The target was a bacterial TNase-like domain-containing protein.

Target sequence: MKHVIAFVLLLAVSASAHADFDGRVVKVADGDTVTVLHNREQVRVRLGSIDAPEKRQAFGTRSQQHLSALVFGRTVRVVEDGKDRYGRTIGVLHVQGVNVNREMVRAGMAWAYTDYLNDRLMPVLEIQARVSGTGLWADPHPVAPWQFRRNEAAARRAKKAQN

Starting nanobody sequence: EVQLLESGGGEVQPGGSLRLSCAASGFTFSSSWMHWYRQAPGKQREWVSTILDDGATYYAESVKGRFTISRDNAKNTLYLQMSSLRAEDTAVYYCARGDEKNYQDLVWGQGTLVTVKP

The two are predicted to dock like this:
């Protein structure tokens, strides 16, 4: 009896870790952020394991347009992997058997998130895109989105110090 | 010094099979990520397959189900078993070495030519 109860408790803990859901993509904000309509609720989803060029960054519009072509207006499956500090769901999107997060990297539309390797294929796909000069890798000196964000923050601080 | 030497290329009829080998030296093979790439005349080099240090394998969609990547860590050798070959598989095939820490810094072999003839 004790071993059966312990087994049931372990299953209950495991079942609470992740949730998948389906929903229609109603907005694509940039190359790694969408809004999914699920049960009449709008859920903001940040694509996990990738970092896309910022909207104001070089290649940002192309990255957003590529994601839109893959998902906008379609029903996607969202594999949820927590939330960020802004309340966005972190997730992996699937449509018609395609892993959208992986496709963004394969196409040279986003960077692999190298500081945290939840998906070990992501660096392999980025290497493929770099070697082929695909998407953003056609630029010989691309700036990473995290570096772009740091550069913008430094410029704001320098401007404020002038005043 | 890192060395990668591909072999096993040649001419084959459509639907045929070839096994490519890549002999590796000058680094810790068992902890490396190993790749096959190919380059057809006038085209950009393209990814074919990868095997990680833990044995996980990945394939380009165009070769999935027809090609098998494998490694023998005791012999420091990478393999590509190619079957159901098609004309579009004609290319120079390159072995490449990387690692998780510096995954974008590939080291390349000299290549071996595979020709699929009608």
């Amino acid at each position: 009896m004790k071993h059966v109860i312990a087994f049931v408790l372990l299953l209950a803990v495991s079942a609470s870790a992740h949730a998948d859901f389906d929903g229609r993509v109603v907005k694509v904000a940039d190359g790694d952020t969408v809004t999914v309509l699920h049960n009449r609720e709008q859920v903001r989803v940040r694509l996990g394991s990738i970092d896309a060029p910022e909207k104001r960054q070089a290649f940002g519009t192309r990255s957003q347009q590529h994601l839109s072509a893959l998902v906008f207006g379609r029903t996607v499956r969202v594999v949820e992997d927590g939330k960020d500090r802004y309340g966005r769901t972190i997730g992996v999107l699937h449509v018609q058997g395609v892993n959208v997060n992986r496709e963004m990297v394969r196409a040279g539309m986003a960077w692999a998130y190298t500081d945290y390797l939840n998906d070990r294929l992501m660096p392999v796909l980025e290497i493929q895109a770099r070697v082929s000069g695909t998407g953003l890798w056609a630029d010989p000196h691309p700036v990473a989105p995290w570096q772009f964000r740091r550069n913008e923050a430094a410029a704001r601080r320098a401007k404020k110090a002038q005043n | 010094e890192v060395q990668l030497l591909e072999s096993g290329g040649g001419e084959v009829q459509p639907g045929g099979s070839l096994r490519l080998s890549c002999a590796a030296s000058g680094f810790t093979f068992s902890s490396s990520w190993m790749h096959w790439y190919r380059q057809a005349p006038g085209k950009q080099r393209e990814w074919v397959s990868t095997i990680l240090d833990d044995g996980a394998t990945y394939y380009a969609e165009s070769v999935k189900g027809r090609f098998t990547i494998s490694r023998d860590n005791a012999k420091n050798t990478l393999y590509l078993q190619m079957s159901s070959l098609r004309a579009e598989d004609t290319a120079v095939y390159y072995c490449a070495r990387g690692d998780e820490k510096n995954y974008q810094d590939l080291v390349w072999g000299q290549g071996t030519l595979v020709t699929v003839k009608p």

All structures and changes in binding described here were predicted by computation, and none was observed experimentally.

The first design made the replacement T50M in the nanobody's CDR2, where the threonine had rested against target V124. It scored far below the starting sequence, which remained the current lead. No reliable binding pose emerged, so there were no new contacts to examine. The longer methionine may not have fitted the space beside target V124.

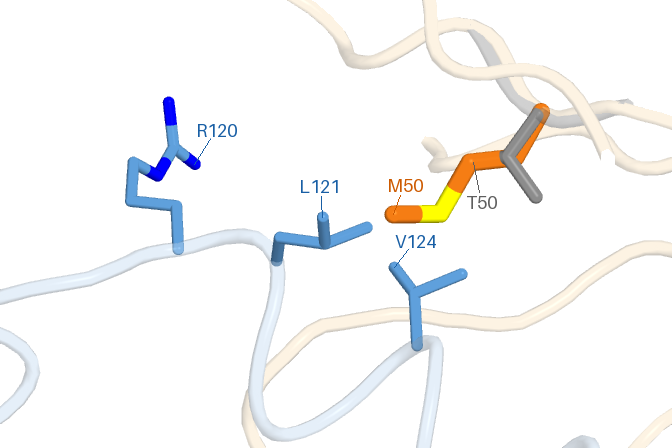
T50M, laid onto the earlier pose near target R120, L121 and V124, with the old side chain gray, the new one orange and target residues blue. The close-ups each come from a single predicted structure, whose polar contacts are dashed; the discussion ignores those that don't recur across predictions.

The next design paired D54A with Y58D, both in CDR2. D54 had formed a salt bridge with target R120, and Y58 had lain against target L121. Predicted affinity fell sharply, and the nanobody could not be placed with confidence. Losing a charge pair and putting an acid beside a leucine were both plausible costs, but their effects could not be separated.

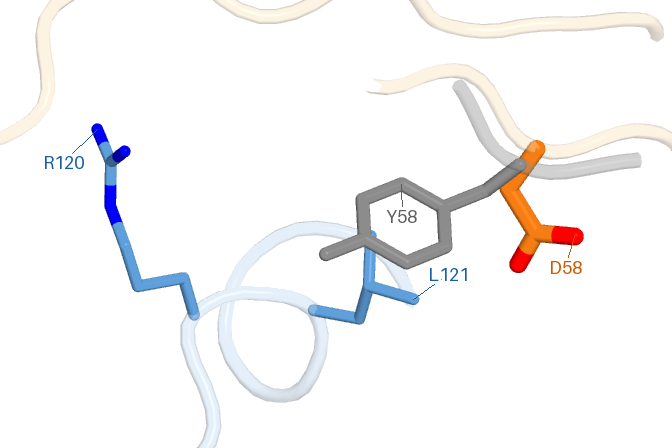
Y58D, shown with target R120 and L121.

W33F in CDR1 was then combined with Q104Y in CDR3. The tryptophan had covered target P123 and V124, while the glutamine had leaned on target R130. This design scored below the current lead. Its pose was uncertain, leaving it unclear whether the smaller ring at 33, the bulkier residue at 104 or both were responsible.

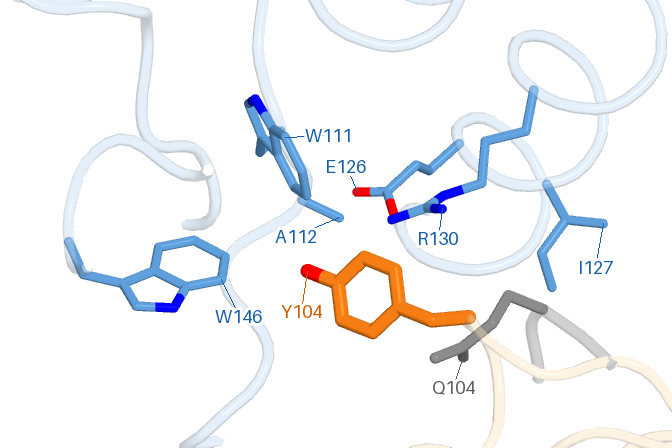
Q104Y, shown with target W111, A112, E126, I127, R130 and W146.

D54R reversed the charge of the CDR2 aspartate that had paired with target R120. The result was expected to be a much weaker binder. No dependable complex was modelled, but repulsion was a likely explanation, since a positive side chain would now face the target's arginine in the original pose.

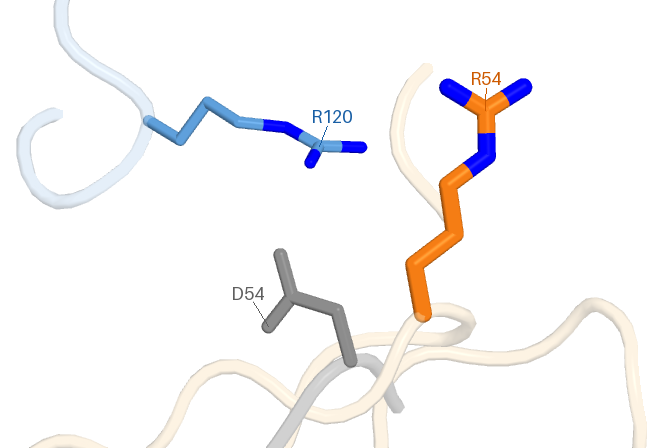
D54R beside target R120.

Another design carried L52D in CDR2 and Y103L in CDR3. L52 had packed against target R120. Y103 had touched target T114, P123, E126 and I127, and had hydrogen-bonded to E126. The pair scored far below the current lead and gave no trustworthy pose. Leucine lacks tyrosine's flat ring and hydroxyl, while aspartate offers little nonpolar surface to an arginine's long stem, so either replacement could have contributed.

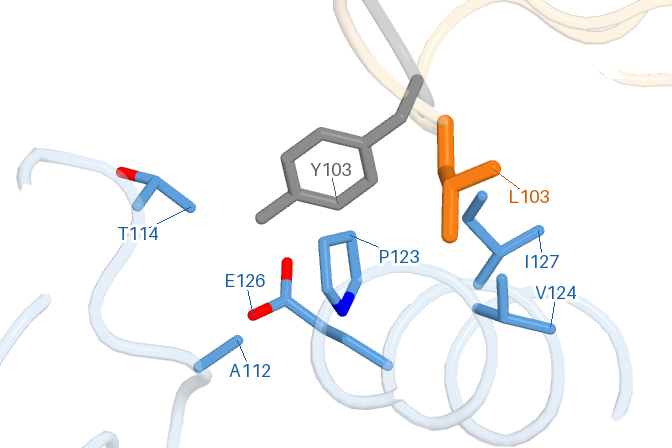
Y103L, laid onto the earlier pose among target A112, T114, P123, V124, E126 and I127.

W33F was next made alone, shrinking the ring that had covered target P123 and V124. Predicted affinity fell steeply, and the binding geometry was left unresolved. Phenylalanine probably could not stand in for tryptophan's broader surface. The milder fall when Q104Y accompanied it hinted that the tyrosine had offset some of the loss, although Q104Y was never tried by itself.

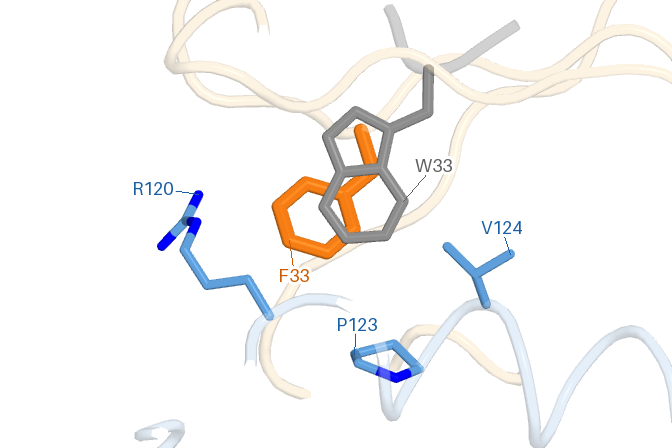
W33F, shown with target R120, P123 and V124.

E100L exchanged a CDR3 glutamate, another salt-bridge partner of target R120, for a hydrophobic residue. The design was expected to be a weaker binder than the current lead. With no convincing pose, the cause remained tentative: leucine may have been poorly suited to the charged surroundings of that arginine.

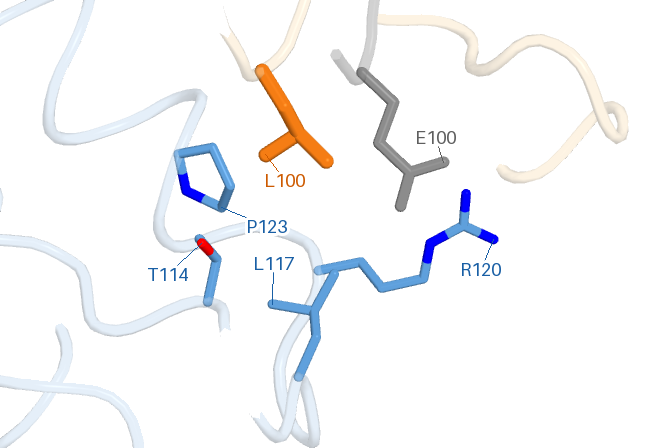
E100L, shown with target T114, L117, R120 and P123.

G98S added a small side chain in CDR3, at a glycine that had made no consistent contact with the target. Predicted affinity rose sharply, and this design became the current lead. The serine only grazed target I127, too little to explain so large a gain. Because serine allows fewer backbone conformations than glycine, it may have steadied the loop.

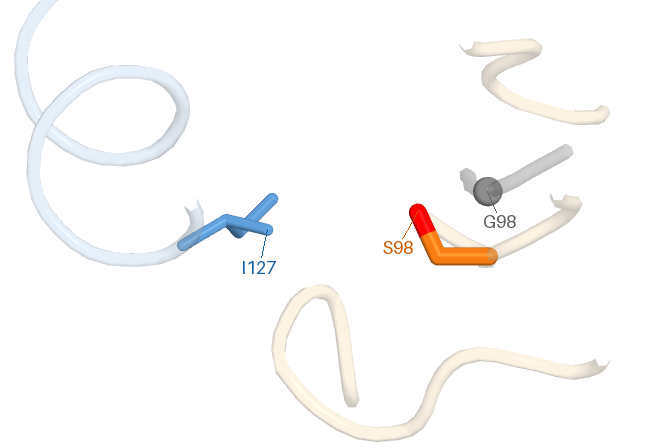
G98S beside target I127.

On that background, Y58T was combined with S98I. Y58 had rested on target L121, and S98 had brushed target I127. The design scored far below the current lead, and its placement on the target was unreliable. Threonine may have been too short to replace the ring, or isoleucine too bulky for position 98, but neither replacement was isolated.

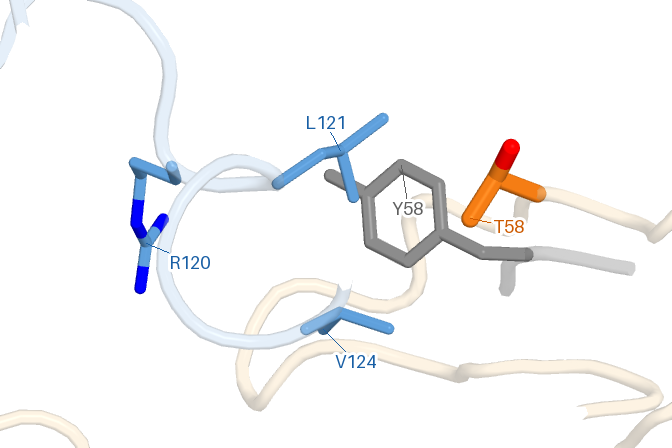
Y58T, shown with target R120, L121 and V124.

Y58I and Y103G replaced two tyrosines at once. The first had contacted target L121, while the second had lain across target P123, E126 and I127 with a hydrogen bond to E126. Predicted affinity fell a long way, and no credible pose was found. Glycine left no side chain to make the contacts of Y103, a likely cost, though losing the ring at 58 could also have mattered.

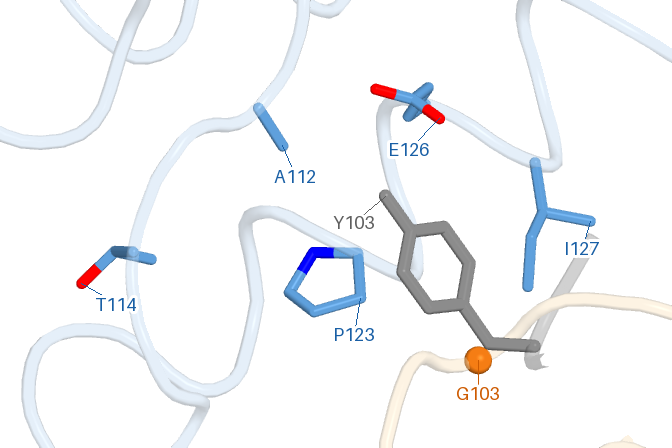
Y103G, shown with target A112, T114, P123, E126 and I127.

W33I put a branched aliphatic residue in place of the tryptophan, which in the current lead sat against target P123. This design was expected to be a much weaker binder. The nanobody adopted a different pose, with I33 touching target Y116 and P123 and making a backbone hydrogen bond to Y116. Those contacts apparently did not compensate for the large ring, which may have helped set the original orientation.

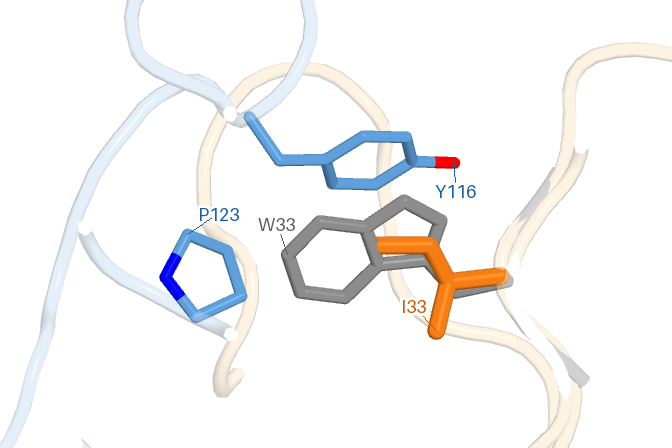
W33I near target Y116 and P123, with the old binder laid onto the new pose.

W33Q swapped the same tryptophan, with its contact to target P123, for a flexible polar residue. It scored far below the current lead. The glutamine made only a glancing contact with target R120. In the nanobody's framework, W47 gained a contact with target L121, but Y37 and W108 both lost theirs with target V131. This suggested that W33 also supported packing elsewhere in the interface.

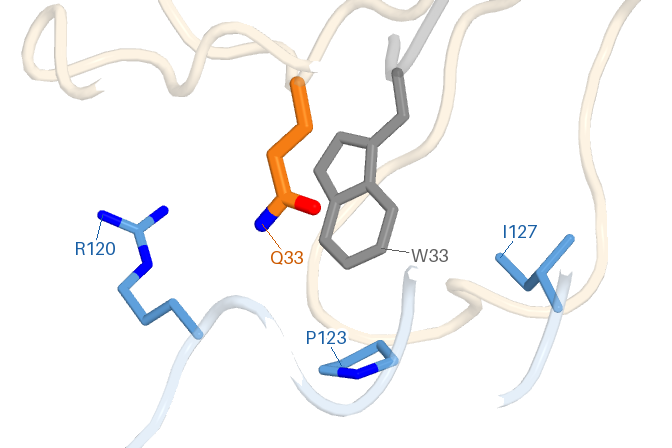
W33Q, shown with target R120, P123 and I127.

D54Q placed a neutral amide where the aspartate had formed its salt bridge with target R120. Predicted affinity fell. The glutamine still reached that arginine, now through a hydrogen bond. Taken with D54R, this suggested that the negative charge itself mattered at position 54, and that a neutral polar partner was only a partial substitute.

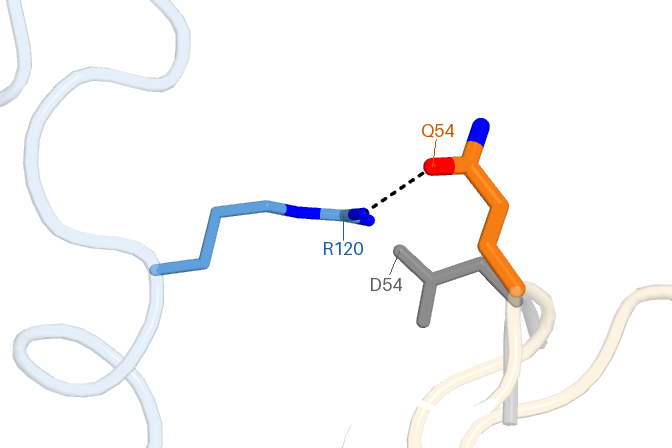
D54Q beside target R120.

D53E and Y58F were made together in CDR2, where D53 had formed a salt bridge with target R120 and Y58 had touched target L121. The design scored above the current lead and took its place. E53 kept the salt bridge, F58 packed against target R120, L121 and V124, and the nanobody's E100 lost its own salt bridge to R120. Glutamate's extra reach or a snugger fit of the ring without its hydroxyl might have helped, but neither could be credited alone.

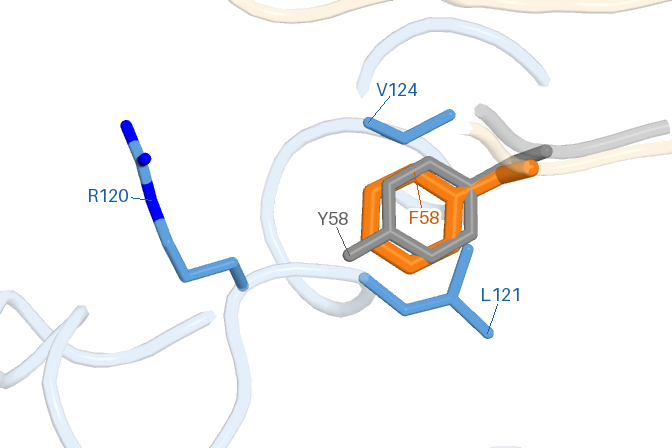
Y58F, shown with target R120, L121 and V124.

F58R then introduced a positive charge in place of the ring that had contacted target R120, L121 and V124. Predicted affinity fell sharply. Of those contacts, the arginine kept only target L121, and it came close to the like charge of target R102. Repulsion and reduced nonpolar packing probably both contributed.

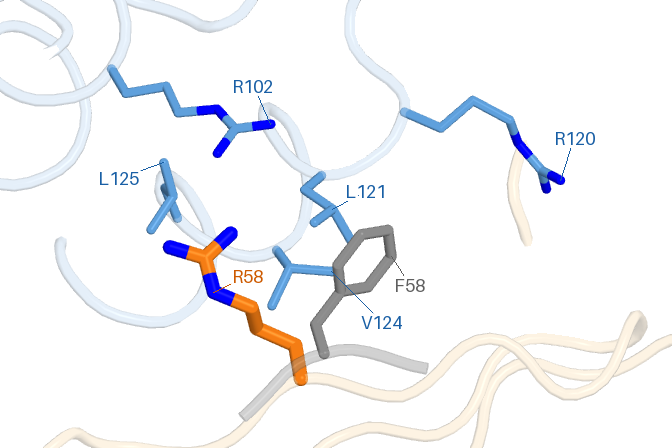
F58R, shown with target R102, R120, L121, V124 and L125.

The best design overall carried G98S, D53E and Y58F. It scored far above the starting nanobody, and its interface was predicted with confidence.

Final sequence: EVQLLESGGGEVQPGGSLRLSCAASGFTFSSSWMHWYRQAPGKQREWVSTILEDGATFYAESVKGRFTISRDNAKNTLYLQMSSLRAEDTAVYYCARSDEKNYQDLVWGQGTLVTVKP

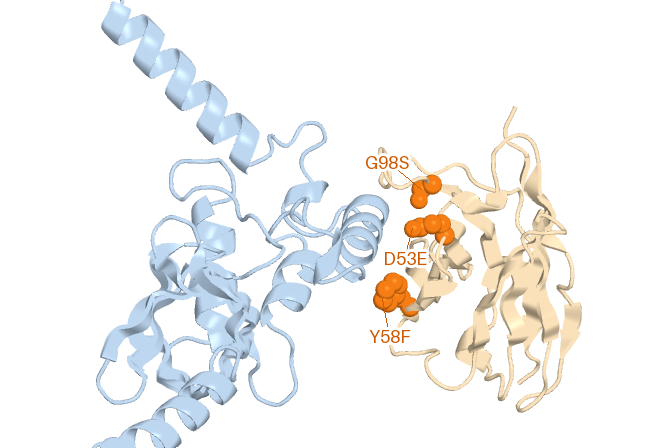
The whole final complex, with the target pale blue, the binder pale orange and the side chains from D53E, Y58F and G98S as orange spheres.

Taken together, the predictions favored a binder that covered the nonpolar face of the target helix at P123, V124, I127 and V131 and offered acids to R120 in the adjoining loop. On the nanobody, W33 and Y103 laid broad rings against target P123 and I127, with Y103 also hydrogen-bonding to target E126. T50, Q104, L106 and the framework aromatics Y37, W47 and W108 completed the cover of the helix. Around target R120, the preferred binder had leucine at 52, acids at 53 and 54, and a phenylalanine at 58 that also reached target L121 and V124. E100 was better kept than changed to leucine, although its salt bridge appeared dispensable. At 98, serine was strongly favored over glycine.

The predictions argued against smaller side chains at binder position 33, methionine at 50, a neutral or positive residue at 54, and arginine at 58. Designs that removed the ring at 103 or put other nonaromatic residues at 58 also scored far lower, though each of those replacements came paired with another.